The target is the exodeoxyribonuclease 7 small subunit from a Thermotogota bacterium.

Target sequence: MKKKKITEALRELEEIISQLETSQISVEDAFELFKRGVTLYKDVQNTLKNLEVAVRDVYAELREEDVENDQS

Starting nanobody, numbered sequentially along the chain: QVQLQESGGGLVQAGGSLRLSCAASGNIDSIIAMGWYRQAPGKEREFVAGIIGVLTMYADSVKGRFTISRDNAKNTVYLQMNSLKPEDTAVYYCAAFAEGSPDDYWGQGTQVTVSS

Modelled complex:
């Protein structure tokens, strides 16, 4: 998976996390979001060869971009 | 197969703290996501906090007060609960989500009671 596709997967993962945090969702829907999150995270982790720090760094950059866009 | 065991529940005064533990055993290498849910009497079970890899998340009602963390060496996830309120009274359940598995894994639950 190229860096571009890793960023896209992490953006989808951020959206899953946001829905879990801010939504009034059923337990069944929350389970589905967690299961999809696992799939996305494993794809990224396998591509990065289990470099946990790299995942954290890219995810943090993605969160900063979202904050800037929301402030515009 | 994954087995989950919660511990650390109990009775505490409002404003106090508790630390819940969820120890995982079995095929634990496949688990990268775990979460805490709670169910108060007469209410539906609700999401509290979760961790996917190194990424953490919290329900709005507990954000800033609860912290989820994982100790990979012990295969244990913790929920540090600070500034507890009576509305945090519930049975707390640990859940785990394995790669590609159709199965959901749950613990038996641990009671947390916060007195005013």
């Amino acid at each position: 998976m190229k860096k571009k596709k890793i960023t896209e997967a992490l953006r989808e993962l951020e959206e899953i996390i946001s829905q879990l945090e801010t939504s009034q969702i059923s337990v069944e829907d929350a389970f589905e979001l967690f299961k999809r999150g696992v799939t996305l995270y494993k794809d990224v982790q396998n591509t990065l060869k289990n470099l946990e720090v790299a995942v954290r760094d890219v995810y943090a950059e993605l969160r900063e971009e979202d904050v800037e866009n929301d402030q515009s | 197969q994954v087995q989950l065991q919660e511990s650390g529940g109990g009775l505490v005064q409002a404003g106090g703290s508790l630390r819940l533990s969820c120890a995982a055993s079995g095929n634990i290498d496949s688990i990268i996501a775990m979460g805490w849910y709670r169910q108060a009497p007469g209410k539906e079970r609700e999401f509290v906090a979760g961790i996917i890899g190194v990424l953490t998340m919290y329900a709005d009602s507990v954000k800033g007060r609860f912290t989820i963390s994982r100790d990979n060496a012990k295969n244990t996830v913790y929920l540090q609960m600070n500034s507890l309120k009576p509305e945090d009274t519930a049975v707390y359940y640990c859940a785990a989500f394995a790669e590609g598995s159709p199965d959901d894994y749950w613990g038996q639950g641990t009671q947390v009671t916060v007195s005013s």

All structures and binding effects here are computed rather than measured, and may be mistaken.

What do M34W and V54W do together, when binder Met34 grazes target Phe34, and binder Val54 makes a backbone hydrogen bond to target Tyr41 and rests on Glu52 and Arg56? The mutant scores below the starting design, which remains the reference. No reliable pose emerges, so neither bulky tryptophan can be singled out.

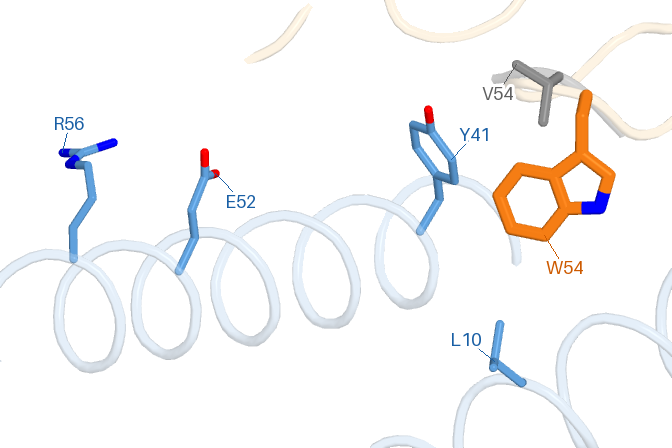
V54W near target Tyr41, Glu52 and Arg56, with the old side chain gray, the new one orange and the target's residues blue. The close-ups each come from a single predicted structure, whose polar contacts are dashed; the text follows the consensus of the predictions, so the two can differ.

How does V54T fare with Y58W, at a CDR2 position whose backbone hydrogen-bonds to target Glu21? The pair underperforms in silico. Threonine adds polarity and tryptophan adds bulk, but the binder's placement is too uncertain to show which matters.

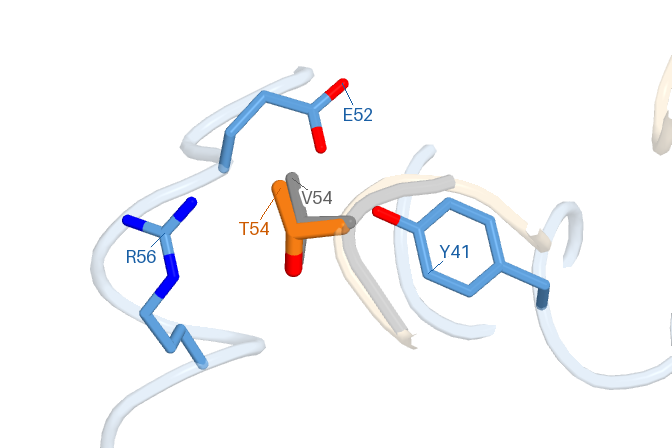
V54T laid onto the reference pose, with target Tyr41, Glu52 and Arg56.

What about T56H with A98Y, where binder Thr56 skims target Ile17 and Glu21 and binder Ala98 has no lasting contact? The modelled interaction gets weaker. There is no dependable structure to explain why enlarging these peripheral residues costs anything.

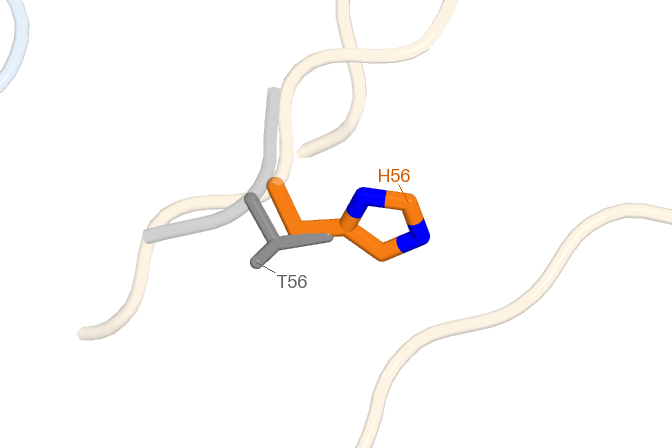
T56H in the binder.

Can G35F put an aromatic ring in CDR1, where the glycine makes no consistent target contact? This mutant scores below the reference. Its pose is unresolved, and one possibility is that the surrounding side chains leave the ring no room.

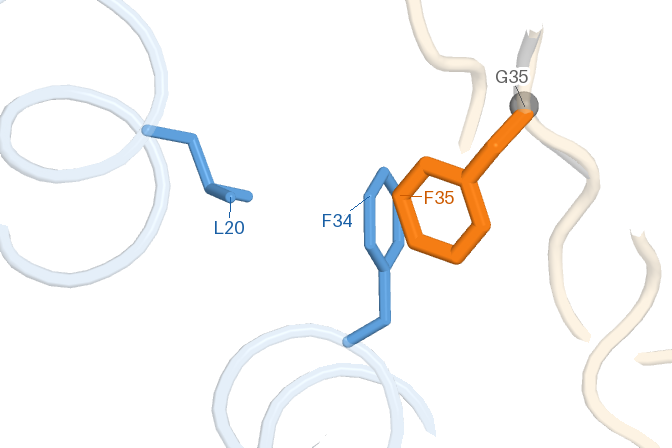
G35F laid onto the reference pose, with target Leu20 and Phe34.

Binder Gly53 brushes target Tyr41, and binder Tyr58 holds target Glu21 through its backbone, so what follows from G53P with Y58F? The modelled interaction weakens. Proline might restrict the CDR2 turn, but without a clear pose its effect cannot be separated from losing the tyrosine hydroxyl.

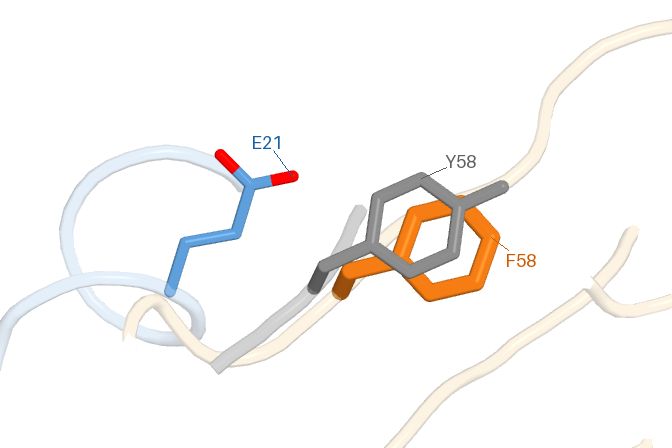
Y58F beside target Glu21.

What happens with M34V and F97P, which shorten the residue grazing target Phe34 and replace a CDR3 ring lying against target Phe31 and Phe34? The mutant outperforms the start in silico and becomes the reference. Binder Pro97 sits against target Phe34 and Lys35, binder Ala95 reaches target Phe31, and binder Ile52 gains target Val38. Some contacts disappear, including binder Phe47 with target Phe34. The compact proline may let the target helix settle closer, although neither substitution is tested alone.

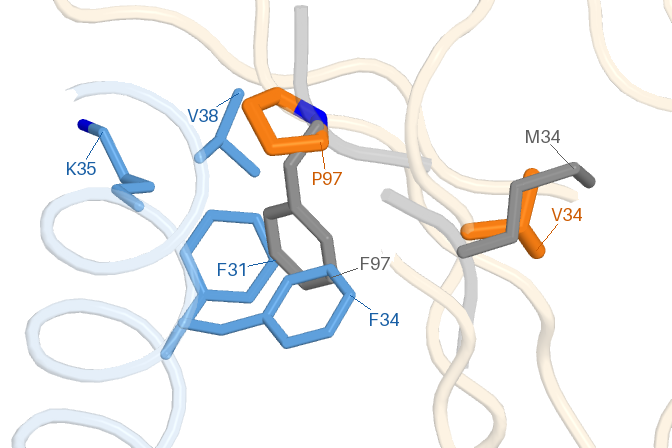
F97P and M34V with target Phe31, Phe34, Lys35 and Val38.

Binder Ala33 rests on target Phe34, so what does lengthening it through A33M do? The mutant scores far below the reference. Methionine keeps target Phe34 and adds Val38, so the contacts do not explain the drop. Perhaps only a small residue lets CDR1 approach closely.

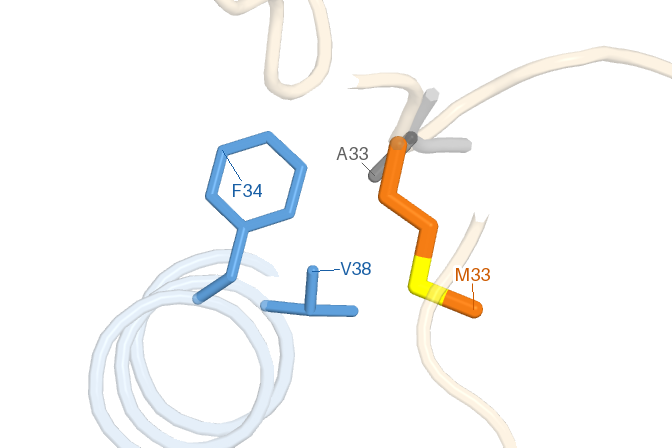
A33M with target Phe34 and Val38.

How does M57R fare, given that this CDR2 methionine lies against target Ile17, Glu21 and Phe34? The modelled interaction gets much weaker, and no convincing pose remains. Arginine could in principle pair with the glutamate, but its charge probably suits the two hydrophobic neighbours poorly.

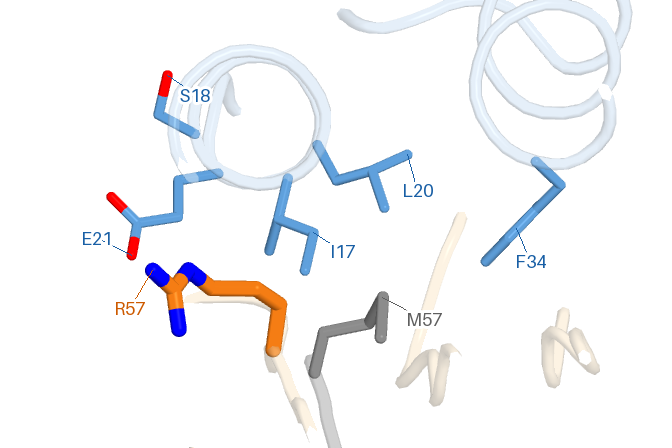
M57R with target Ile17, Glu21 and Phe34.

What does L55P do to a CDR2 position that contacts target Leu13, Ile17 and Tyr41? The mutant scores about level with the reference and is not kept. Proline retains only target Ile17, and backbone hydrogen bonds from binder Val54 and Asp60 vanish. New packing may compensate: binder Phe47 meets target Phe34, and binder Met57 meets target Leu20.

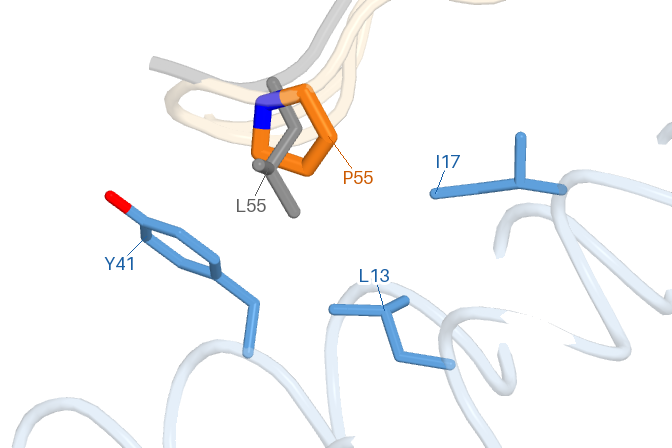
L55P with target Leu13, Ile17 and Tyr41.

What comes of I52Q with D104L, when binder Ile52 covers target Phe34, Gly37, Val38 and Tyr41, and binder Asp104 touches target Phe31 and salt-bridges Lys35? The mutant underperforms heavily in silico and cannot be placed reliably. A polar amide in a hydrophobic patch and the removal of a charge pair are both plausible causes.

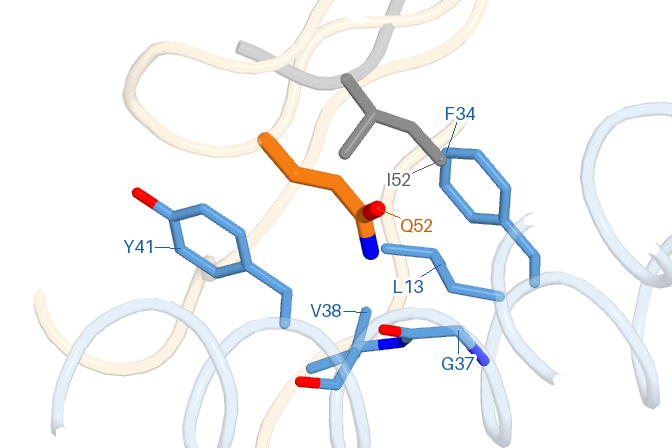
I52Q with target Phe34, Gly37, Val38 and Tyr41.

How do A95D and E99D fare in CDR3, where the alanine meets target Phe31 and the glutamate salt-bridges target Lys42? The pair scores far below the reference, with no trustworthy pose. Burying a carboxylate against the aromatic ring is a likely cost, though it is not isolated here.

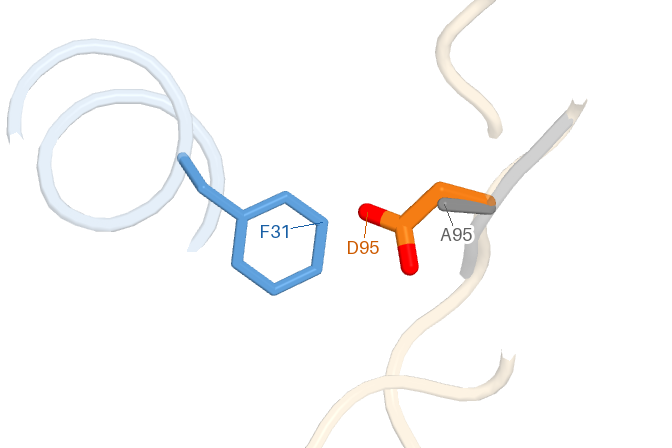
A95D laid onto the reference pose, with target Phe31.

What if A95V enlarges that same alanine while M57H replaces the methionine against target Ile17, Glu21 and Phe34? The modelled interaction becomes far weaker. The geometry is uncertain: histidine may be too polar for its site, valine too wide for its own, or both.

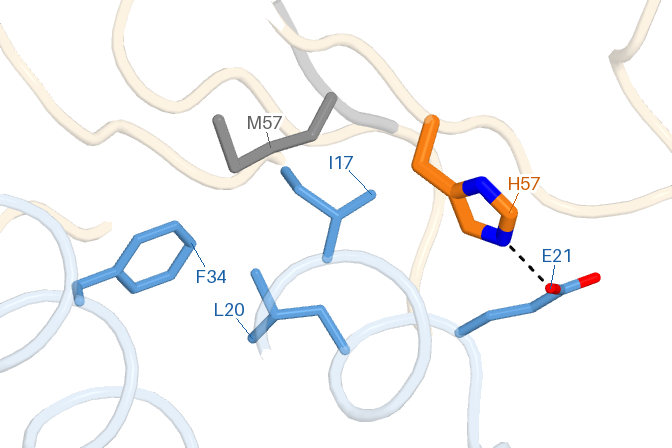
M57H with target Ile17, Leu20, Glu21 and Phe34.

What results when V34M restores the methionine that grazes target Phe34, and I52M alters the cover over target Phe34, Gly37, Val38 and Tyr41? The modelled interaction is about unchanged, and the reference stays. Binder Met52 keeps those partners and adds target Leu13, while binder Met34 remains marginal. This suggests that position 52 accepts another hydrophobic chain.

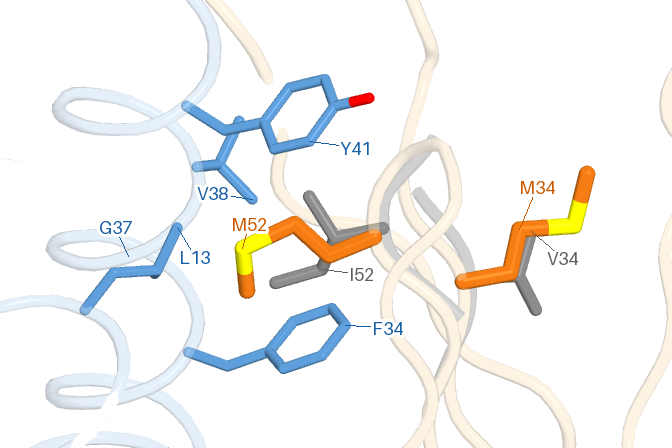
I52M and V34M with target Leu13, Phe34, Val38 and Tyr41.

Binder Ile32 leans on target Tyr41 and Lys42, and binder Glu99 pairs with that lysine, so how does I32D with E99D fare? The mutant scores above the reference and replaces it. Binder Asp32 has no persistent contact, Asp99 only brushes the lysine, and binder Ala33 gains target Val38. These contacts hardly explain the gain, though extra negative charge near the lysine might help. Since E99D is tolerated here, A95D looks the likelier cause of the earlier drop.

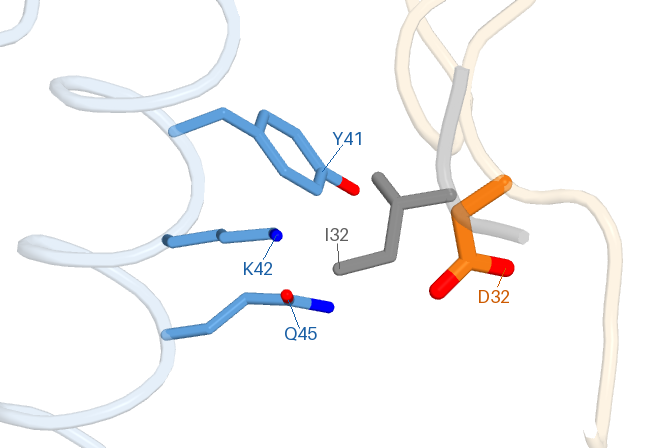
I32D with target Tyr41, Lys42 and Gln45.

What do L55V and M57H do, with the leucine now on target Leu13 and Tyr41 and the methionine on target Ile17, Glu21 and Phe34? The mutant underperforms in silico, and its pose shifts. Valine meets target Leu13, Glu14, Ile17 and Tyr59, while histidine hydrogen-bonds to target Glu21 but leaves Phe34. Binder Tyr37 also loses target Val27 and Phe31, so the new contacts apparently fail to repay the lost hydrophobic packing.

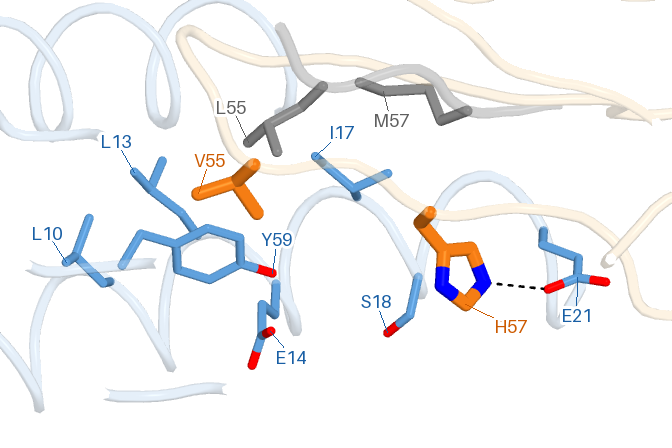
L55V and M57H with target Leu13, Ile17, Glu21 and Tyr59.

How does G35R fare with D103S, when binder Gly35 now just reaches target Phe34 and binder Asp103 has no regular partner? The modelled interaction gets weaker. Arginine lies against target Phe34 and serine skims Phe31, but binder Tyr37 loses target Phe31 and binder Arg45 loses target Val27. Despite some new packing elsewhere, a charge among these aromatic rings may be costly.

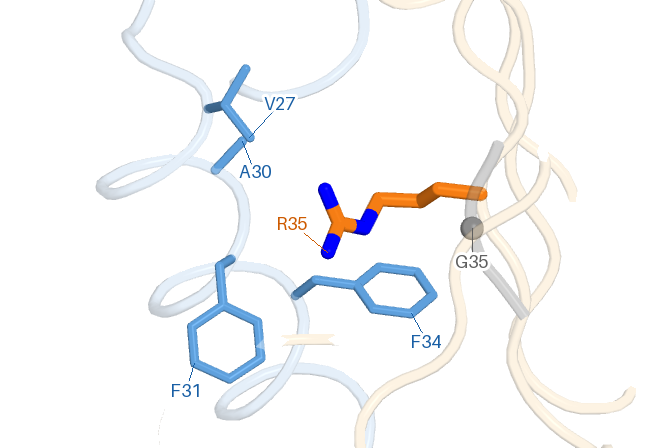
G35R with target Val27, Ala30, Phe31 and Phe34.

What does G35F do to that glycine beside target Phe34 in the present background? It outperforms the reference in silico and is carried forward. The ring nestles against target Val27, Ala30, Phe31 and Phe34, and binder Arg45 gains a salt bridge to target Glu28, although binder Tyr37 loses target Phe31. The same substitution scores below the reference when made in the starting design, so context matters. Plausibly, removing binder Phe97 frees the space this ring fills.

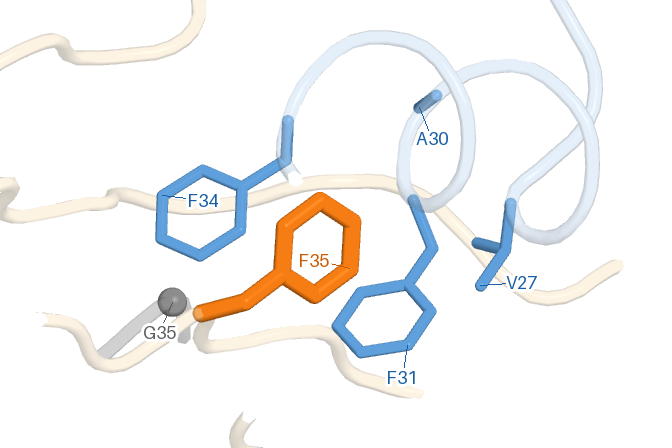
G35F with target Val27, Ala30, Phe31 and Phe34.

What if F35G removes that ring while P97H enlarges the proline touching target Phe31, Phe34 and Lys35? The mutant scores far below the reference. Glycine scarcely reaches target Phe34, histidine keeps only Lys35, and binder Arg45 and Asp104 lose their salt bridges. Binder Asp32 gains one with target Lys42, which seemingly cannot offset these losses.

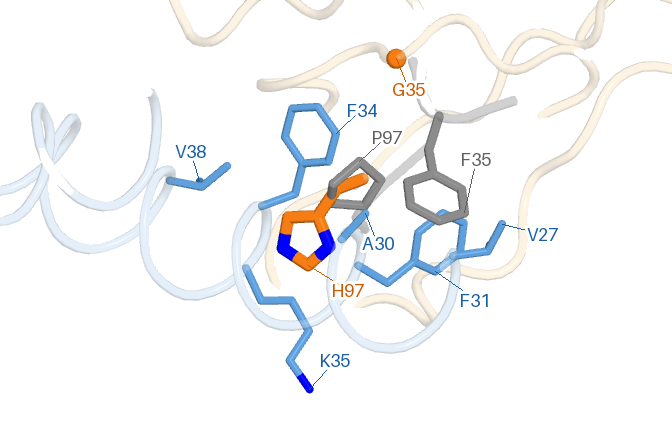
P97H and F35G with target Val27, Phe31, Phe34 and Lys35.

How does F35M compare, replacing the ring against target Val27, Ala30, Phe31 and Phe34 with a flexible chain? It scores about the same, and the reference keeps phenylalanine. Methionine holds all those partners except Val27, suggesting that hydrophobic bulk matters more here than aromaticity.

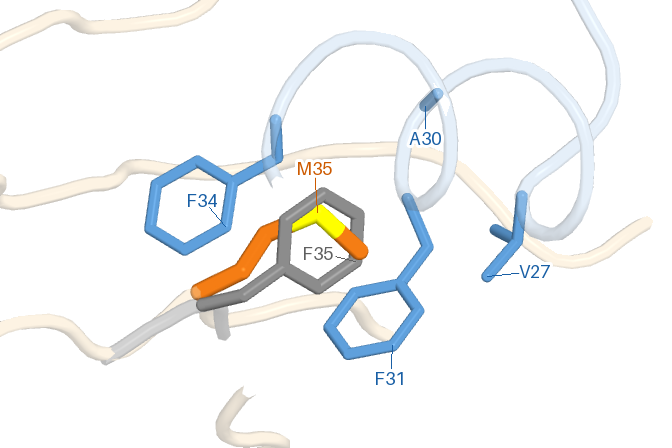
F35M with target Val27, Ala30, Phe31 and Phe34.

The best design overall carries I32D, M34V, G35F, F97P and E99D. It scores far above the start, and its interface is predicted with confidence.

Final sequence: QVQLQESGGGLVQAGGSLRLSCAASGNIDSIDAVFWYRQAPGKEREFVAGIIGVLTMYADSVKGRFTISRDNAKNTVYLQMNSLKPEDTAVYYCAAPADGSPDDYWGQGTQVTVSS

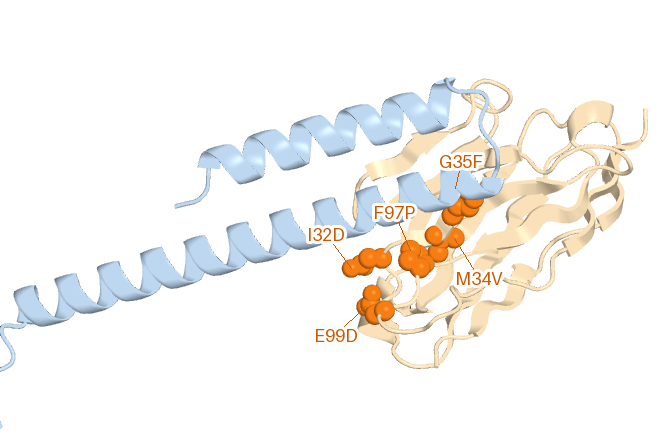
The final complex, with the target pale blue, the binder pale orange and side chains that differ from the start as orange spheres.

The predictions favor a binder that covers the hydrophobic helical surface around target Phe31 and Phe34. On the binder, that means phenylalanine or methionine at 35 in the company of a compact Pro97, with small residues at 33 and 95. In CDR2, isoleucine or methionine at 52 and methionine at 57 extend the cover toward target Tyr41 and Ile17, while binder position 55 appears more forgiving.

Around this core, the favored model pairs binder Arg45 with target Glu28, binder Lys63 with target Glu21, binder Asp99 with target Lys42, and binder Asp104 with target Lys35. Backbone hydrogen bonds also hold target Glu21 and Tyr41. The predictions argue against charged or polar side chains at binder positions 35, 52, 57 and 95, added bulk at 33, and large rings at both 35 and 97, though several of these lessons rest on paired substitutions.